# Antibody substitutions at the surface of a VapC ribonuclease

A helix-borne tryptophan is the most distinctive residue of this site on the target, a VapC toxin family PIN domain ribonuclease from a Bryobacterales bacterium. Near it lie a leucine, a phenylalanine, a glycine-containing loop and several acidic side chains. All structures and binding outcomes here are computed predictions, and none comes from an assay.

Target sequence: MVAVDTNVLVRFLVDDDPDQSRAARALFASEAVWIPKTVILETNWVLCSLFGLTDVEVARALSRLLSVENVQIEDSTAVGDALALVERGMELADALHLLSRPRDARFVSFDKQLVRRARRAGADRVEELR

Starting antibody Fv: VH: QVQLQESGPGLVAPSQSLSITCTVSGFSLTSGGVNWVRQPPGKGLEWLGMIKSDGTANYNSALKSRLSISKDNSKSQVFLKMNSLHTDDTARYYCARYSSPDKYYWGQGTTLTVSS VL: DIVLTQSPASLSASVGETVTITCRASGNLNNELAWYQQKQGKSPQLLVYYANNLGDGVPSRFSGSGSGTQYSLKINSLQPDDFGSYYCQHHGKDLKTFGGGTKLEIK

Here is the predicted structure of the unmutated complex.
């Protein structure tokens, strides 16, 4: 089993460097791959903010990793649920923070937009701190 | 290997329109976006806009009414159009793209002079 | 829209000195800030991404720091090759904004 960094995952998802993309695909084809939750978050930022992919395109690409038999993602249930909230209009970082909390915890934020988007996406126990 | 090359008219009269082409190789325009940046002689860098993988674009707010960015994925080309040119639009125009978080590729740039 | 203010606008320093260039933002950048070096007549080159990560091949004597609305680029032990212009840039999801630049002259 191998853990991968962000650059390896980016090369697996995007074919910008044929040699590195081939190496990344060979690794994913020959090994059991483990992906840290922090790498998922960083990959999302790279693809959206630096590479200019849309939030939904990236969320769908990352969601497909959850279905790959030889790929394991840290905290995969929370990651999967967070990616679904992105398709309902949340930012991935916010969704991951929210879904990484203990089941009964309230989530409190100064960010009115975060609270509004989370409630619109169907999340509960999300509150603005005044 | 990621490469970007700008080509444009060089000299244009005021009030006319600019069209600059960025020809790309070593990556697909559907796998990521391309930025446009300009630099007037002796001055700083100014971001003009970005076209995303899906063909939508974001623009510098001050220039938005005059700018249009489009692409042709099959030709690996990105187009910058600017209307109602002023002499202040004289600059070197770059296209640029991230290949990875730590690698940002720039073209060599093409100079536009706006003069009567 | 985010406005970035770099200071100083120009700076002279000797080889071997340590210099710091600052970038102040009109709003929270959430570390979505890069630093670039541009040598005379050349395209810009990435130095730092996401506030404090070095670009590919960038010497460790360069470092980025900061958070929120204030960020810095530090250059330890200046080399003759370090002269040129330096820019910060906010990499917002929708808008990307450059600072005004800092010209570094080595003397």
């Amino acid at each position: 089993m191998v853990a991968v960094d962000t650059n390896v995952l980016v090369r697996f998802l995007v074919d910008d460097d044929p040699d590195q993309s081939r190496a990344a695909r060979a690794l994913f084809a020959s090994e059991a791959v483990w992906i840290p939750k922090t790498v998922i978050l960083e990959t999302n930022w790279v693809l959206c903010s630096l590479f200019g992919l849309t939030d939904v395109e990236v969320a769908r690409a990352l969601s497909r990793l959850l279905s790959v038999e030889n790929v394991q993602i840290e905290d995969s249930t929370a990651v999967g649920d967070a990616l679904a909230l992105v398709e309902r209009g949340m930012e991935l970082a916010d969704a991951l923070h929210l879904l990484s909390r203990p089941r009964d915890a309230r989530f409190v934020s100064f960010d009115k937009q975060l609270v509004r988007r989370a409630r619109r996406a169907g999340a509960d126990r999300v509150e603005e701190l005044r | 290997q990621v490469q970007l090359q700008e080509s444009g008219p060089g000299l244009v009269a005021p009030s006319q329109s600019l069209s600059i082409t960025c020809t790309v190789s070593g990556f697909s325009l559907t796998s990521g976006g391309v930025n446009w940046v300009r630099q007037p002689p002796g001055k700083g860098l100014e971001w003009l806009g970005m076209i995303k993988s899906d063909g939508t674009a974001n623009y510098n707010s001050a220039l938005k009414s005059r700018l249009s960015i489009s692409k042709d994925n099959s030709k690996s080309q990105v187009f910058l159009k600017m209307n109602s040119l002023h002499t202040d639009d004289t600059a070197r125009y770059y296209c640029a793209r991230y290949s990875s978080p730590d690698k940002y590729y720039w073209g060599q740039g093409t100079t536009l002079t706006v003069s009567s | 829209d985010i406005v970035l203010t770099q200071s100083p606008a120009s700076l002279s320093a000797s080889v071997g000195e340590t210099v710091t260039i600052t970038c102040r933002a009109s709003g929270n950048l959430n570390n979505e800030l890069a630093w670039y070096q541009q040598k005379q007549g050349k395209s810009p080159q990435l130095l730092v991404y996401y506030a404090n990560n070095l670009g590919d091949g960038v010497p460790s004597r360069f470092s980025g720091s900061g958070s929120g609305t204030q960020y810095s680029l530090k250059i330890n032990s200046l080399q003759p090759d370090d002269f040129g212009s330096y820019y910060c840039q906010h990499h917002g999801k929708d808008l990307k904004t450059f600072g005004g630049g800092t010209k570094l002259e080595i003397k």

Numbering is sequential along each chain and follows no antibody scheme. Each variant is made from, and compared with, the template: the best design so far.

## Variant 1

The substitutions are D to N at heavy-chain position 54 and K to L at light-chain position 93. The aspartate rests on target T54, and the lysine forms salt bridges with target D55 and E91. Predicted affinity falls. No reliable pose emerges, but losing a positive charge beside two acids is a plausible cause.

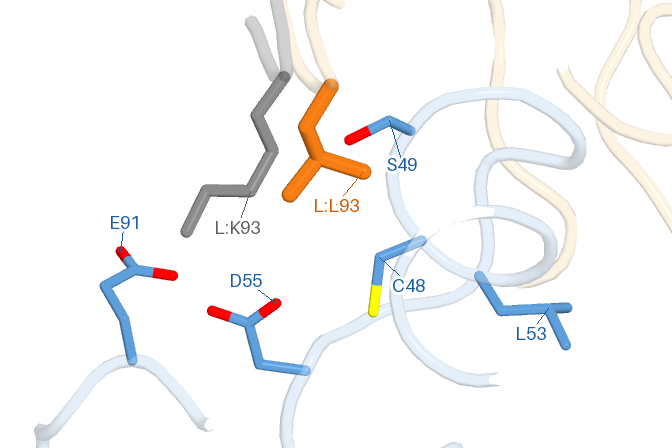
Light-chain K to L at position 93, laid onto the template's pose, with the old side chain gray, the new one orange and target residues, including D55 and E91, blue. Dashes in these pictures mark polar contacts in a single prediction; the text counts only contacts that most of the models share.

## Variant 2

The heavy chain takes S to I at position 31 and P to Q at position 101. The serine hydrogen-bonds to target D16, while the proline lies against target N7 and V46. Predicted binding is reduced. The pose is too uncertain to show new contacts, and either substitution could be responsible.

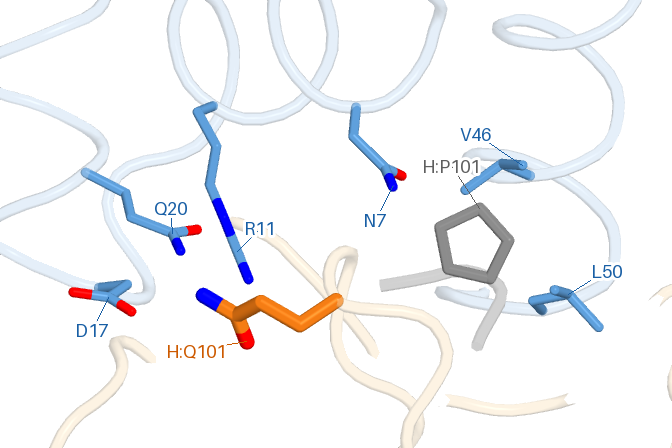
Heavy-chain P to Q at position 101, laid onto the template's pose, near target N7, R11 and V46.

## Variant 3

L to S at heavy-chain position 29 changes a CDR-H1 residue with no consistent target contact. Predicted affinity rises, and this variant becomes the template. The serine makes no lasting contact either, but neighbouring heavy-chain S28 gains a backbone hydrogen bond to target D16. The benefit may be indirect, through how the loop settles.

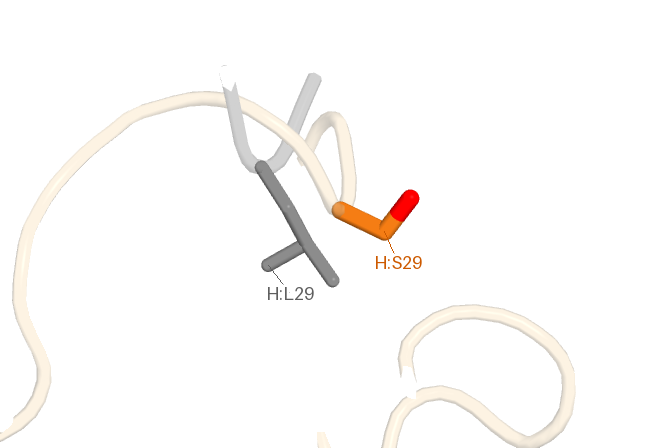
Heavy-chain L to S at position 29, with no target residue close enough to draw.

## Variant 4

Y to Q at light-chain position 50 replaces a CDR-L2 ring that leans on target E42 and W45. The predicted effect is negative. Glutamine retains only the W45 contact, and backbone hydrogen bonds from heavy-chain S28 and light-chain K93 disappear, although S28 now touches target D15. A broad aromatic face probably suits the tryptophan better than a flexible amide.

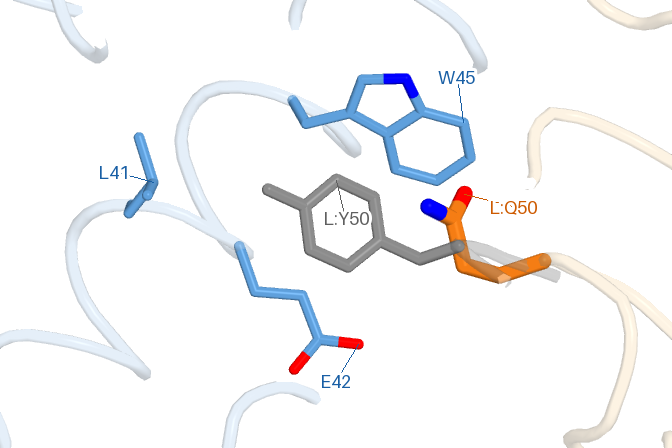
Light-chain Y to Q at position 50, beside target L41, E42 and W45.

## Variant 5

K to P at heavy-chain position 52 accompanies N to L at light-chain position 30. The lysine touches target G52, and the asparagine has no stable partner. Predicted affinity falls sharply. The complex cannot be placed with confidence. Proline may distort the CDR-H2 backbone, though its effect cannot be separated from the leucine's.

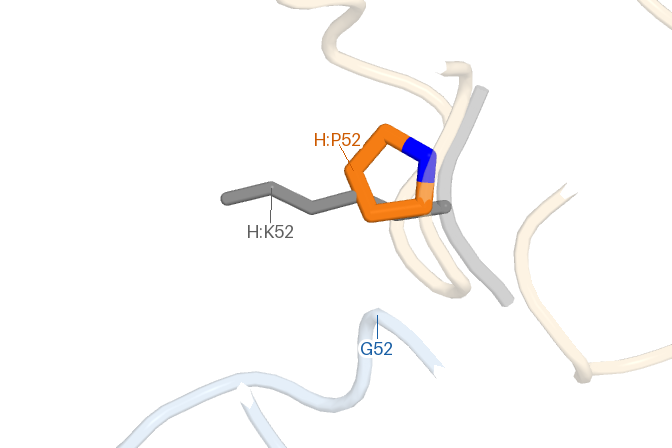
Heavy-chain K to P at position 52, beside target G52.

## Variant 6

This variant pairs S to G at heavy-chain position 99 with G to S at light-chain position 92. The old serine's backbone hydrogen-bonds to target R11, and the old glycine grazes target S49. Predicted affinity is lower. Without a dependable pose, contacts offer no explanation, though adding or removing glycine can alter a loop's shape.

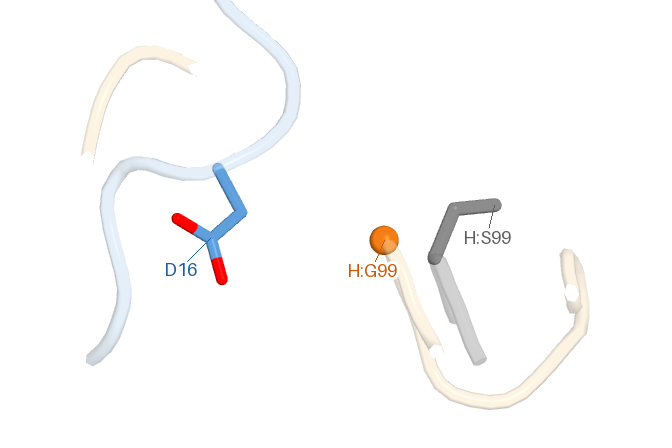
Heavy-chain S to G at position 99, near target D16.

## Variant 7

P to L at heavy-chain position 101 alters the CDR-H3 residue nestled against target N7, V10 and V46. Predicted binding is reduced. Leucine reaches N7 and V46 but loses V10. Proline's compact, rigid ring seems to fit better here, which is also consistent with variant 2.

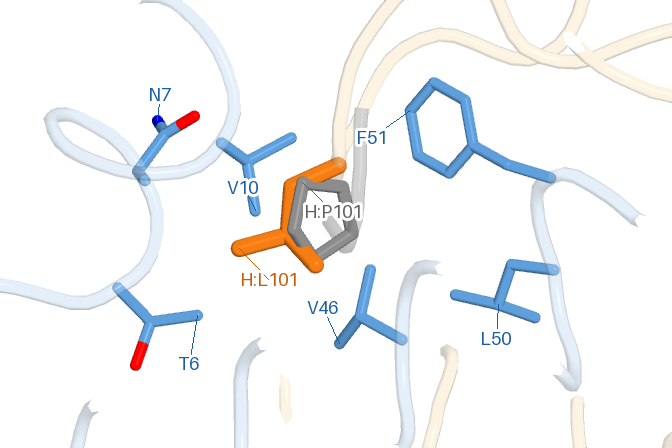
Heavy-chain P to L at position 101, among target N7, V10 and V46.

## Variant 8

The substitution is S to D at heavy-chain position 53, where serine touches target L53 and hydrogen-bonds to the target G52 backbone through both backbone and side chain. Predicted affinity falls. Only the side-chain bond is lost. Aspartate lacks serine's hydrogen-bond donor, and its charge may be unwelcome near target E57.

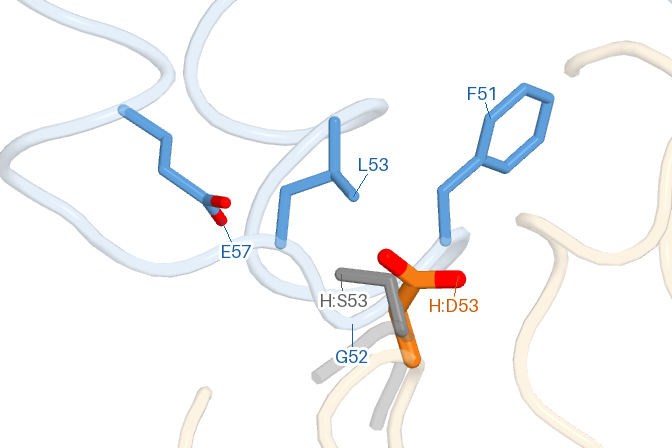
Heavy-chain S to D at position 53, beside target G52, L53 and E57.

## Variant 9

F to Y at heavy-chain position 27 comes with Y to I at light-chain position 50. The phenylalanine skims target D16, and the old tyrosine covers target E42 and W45. The predicted effect is negative. Heavy-chain Y27 meets target D16 and P18, but light-chain I50 trades its partners for target L50, and three hydrogen bonds vanish elsewhere. As in variant 4, removing the light-chain ring is a likely cost.

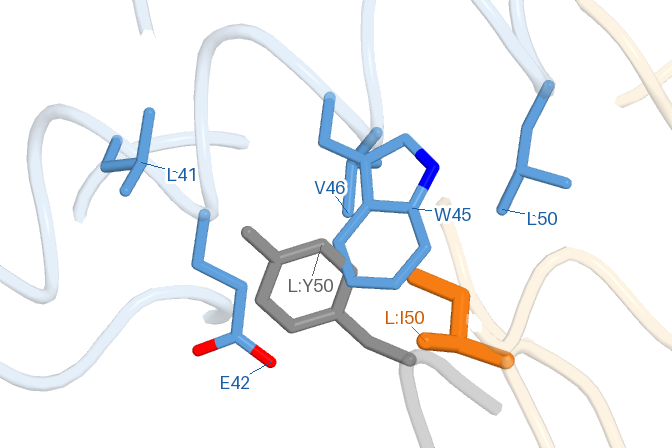
Light-chain Y to I at position 50, near target E42, W45 and L50.

## Variant 10

Here K to R at heavy-chain position 52 joins H to V at light-chain position 91. The lysine contacts target G52, while the histidine sits against target W45 and L50 and hydrogen-bonds to the S49 backbone. Predicted binding is improved, and both substitutions enter the template. Arginine keeps the G52 contact. Valine presses on W45 and bonds to it through its backbone, perhaps because a smaller side chain lets CDR-L3 approach. This pair alone cannot show which substitution matters.

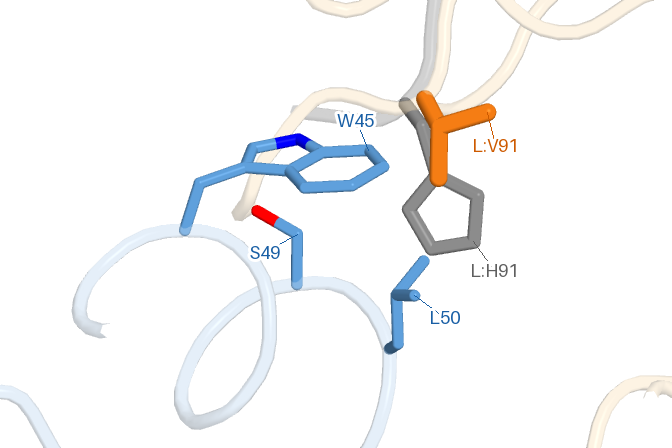
Light-chain H to V at position 91, beside target W45, S49 and L50.

## Variant 11

The heavy chain receives R to E at position 52 and S to N at position 100. The arginine lies on target G52, and the serine brushes target R11 and F51. Predicted binding is essentially unchanged, so the template stays. In a shifted pose, glutamate still meets G52 and asparagine hydrogen-bonds to R11. CDR-H1 gains bonds to target D16 and D17, while light-chain K93 loses its salt bridge to target E91. Gains and losses may cancel.

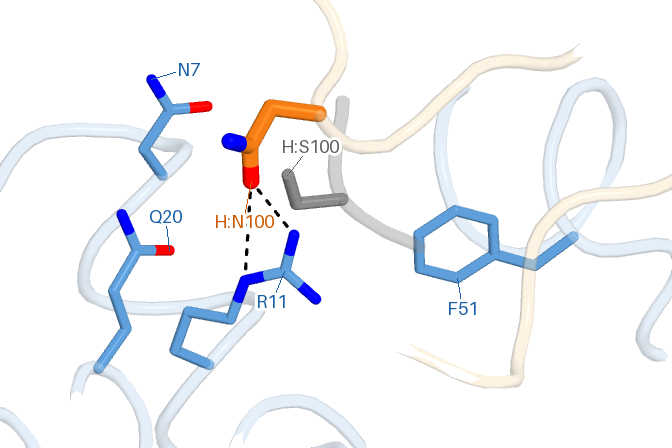
Heavy-chain S to N at position 100, near target N7, R11, Q20 and F51.

## Variant 12

Y to F at heavy-chain position 98 removes the hydroxyl from a ring resting on target L50 and F51. Predicted affinity holds about level, and the template keeps tyrosine. Phenylalanine makes the same contacts, suggesting that the ring does the work.

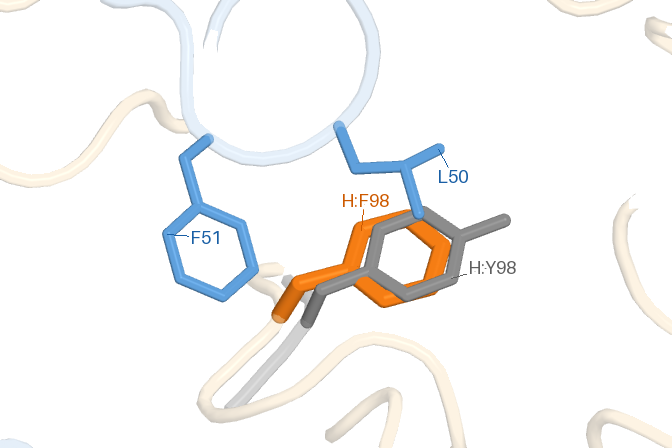
Heavy-chain Y to F at position 98, beside target L50 and F51.

## Variant 13

S to A at heavy-chain position 31 is combined with S to N at heavy-chain position 100. The first serine lightly touches target F51 and L53, the second target R11 and F51. The predicted effect is roughly neutral, and neither substitution is kept. Alanine remains peripheral, asparagine hydrogen-bonds to target N7 and R11, and heavy-chain G33 gains a backbone bond with target L50. The new bonds may merely repay the cost of displacing water.

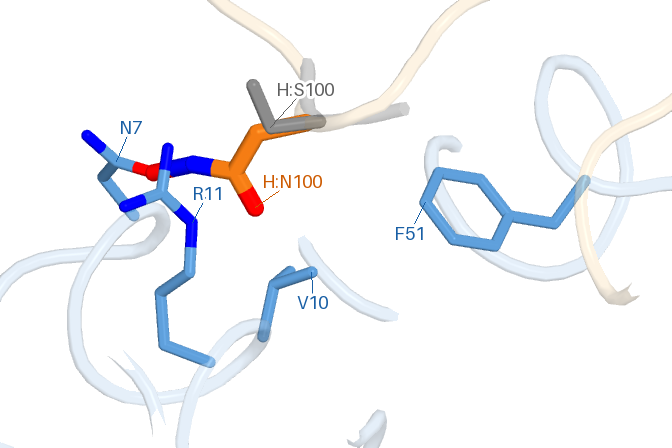
Heavy-chain S to N at position 100, near target N7, V10, R11 and F51.

## Variant 14

R to K at heavy-chain position 52 restores the original residue where arginine contacts target G52. Predicted affinity is about the same, and arginine stays. Lysine makes the same contact. Since this reversal has little effect, the gain in variant 10 most likely comes from light-chain V91.

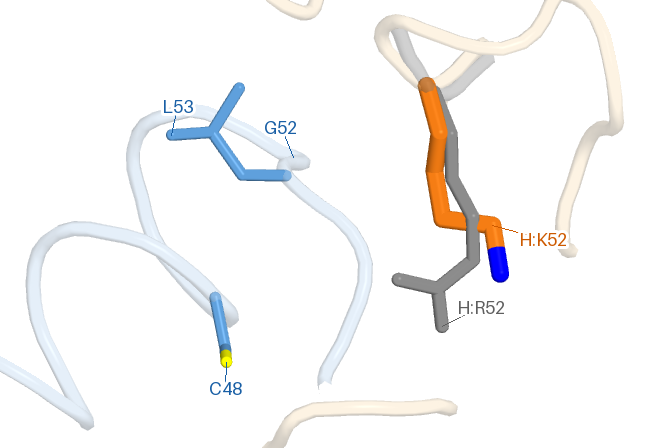
Heavy-chain R to K at position 52, near target C48, G52 and L53.

## Variant 15

The light chain takes V to D at position 91 and K to Y at position 93. The valine engages target W45, while the lysine contacts target C48 and S49 and pairs with the charges of D55 and E91. Predicted affinity is far lower. Aspartate stays on W45, with backbone bonds to it and S49. Tyrosine meets target C48, T54 and D55, but both salt bridges are gone. Despite new contacts elsewhere, removing a positive charge and setting a negative one against tryptophan may both be costly.

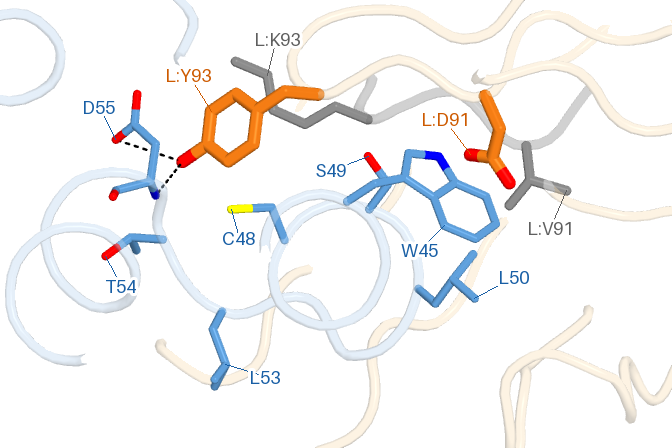
Light-chain V to D at position 91 and K to Y at position 93, near target W45, C48, S49 and D55.

## Variant 16

S to V at heavy-chain position 53 is paired with N to R at light-chain position 53. The serine hydrogen-bonds to the target G52 backbone, and the asparagine to target E42. Predicted affinity rises, and both are carried forward. Valine preserves the backbone-to-backbone bond and fits against target G52 and L53, while arginine forms a salt bridge with E42. Nonpolar packing, charge pairing or both could explain the gain.

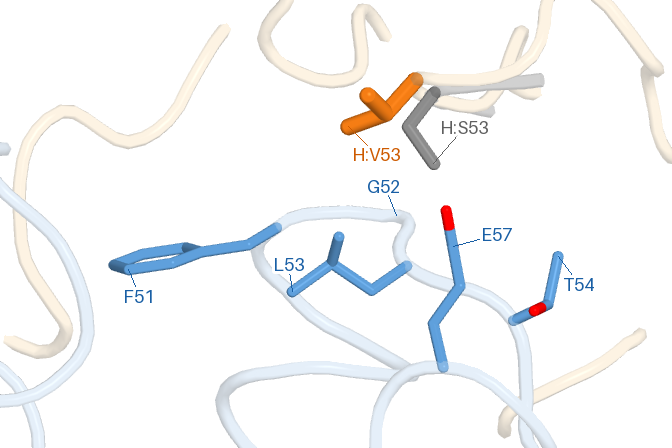
Heavy-chain S to V at position 53, beside target G52, L53 and E57.

## What the target wants from a binder

Variant 16 is the best design overall, with a confidently modelled interface and far higher predicted affinity than the start. It carries heavy-chain S29, R52 and V53 and light-chain R53 and V91.

Final sequence: VH: QVQLQESGPGLVAPSQSLSITCTVSGFSSTSGGVNWVRQPPGKGLEWLGMIRVDGTANYNSALKSRLSISKDNSKSQVFLKMNSLHTDDTARYYCARYSSPDKYYWGQGTTLTVSS VL: DIVLTQSPASLSASVGETVTITCRASGNLNNELAWYQQKQGKSPQLLVYYANRLGDGVPSRFSGSGSGTQYSLKINSLQPDDFGSYYCQHVGKDLKTFGGGTKLEIK

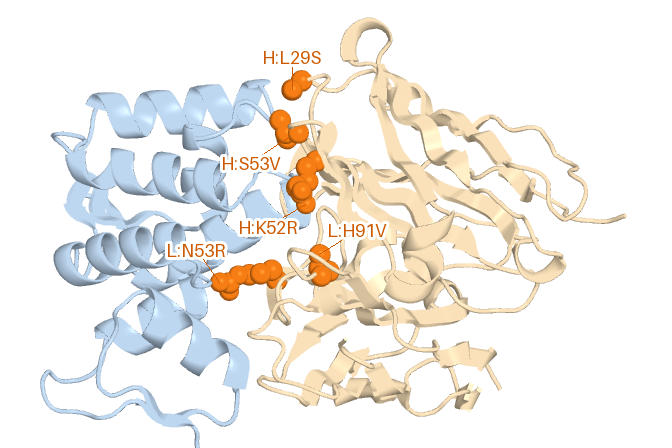
The final complex, with the target pale blue, the binder pale orange and side chains that differ from the start as orange spheres.

The predictions favor surrounding target W45 with an aromatic ring at light-chain position 50 and a compact nonpolar residue at 91. They also appear to favor positive light-chain charges: K93 facing target D55 and E91, and R53 facing target E42, although neither position is varied alone.

On the heavy chain, they favor a ring at 98 over target L50 and F51, proline at 101 against target N7 and V46, and serine over leucine at 29. Heavy-chain G33 and an uncharged residue at 53 pair their backbones with target F51 and G52. Heavy-chain position 52 accepts lysine or arginine about equally.

The predictions argue against aspartate at heavy-chain position 53, losing the light-chain Y50 ring and, less certainly, proline at heavy-chain position 52 or a more acidic CDR-L3. Extra hydrogen bonds around target R11 bring no clear predicted gain.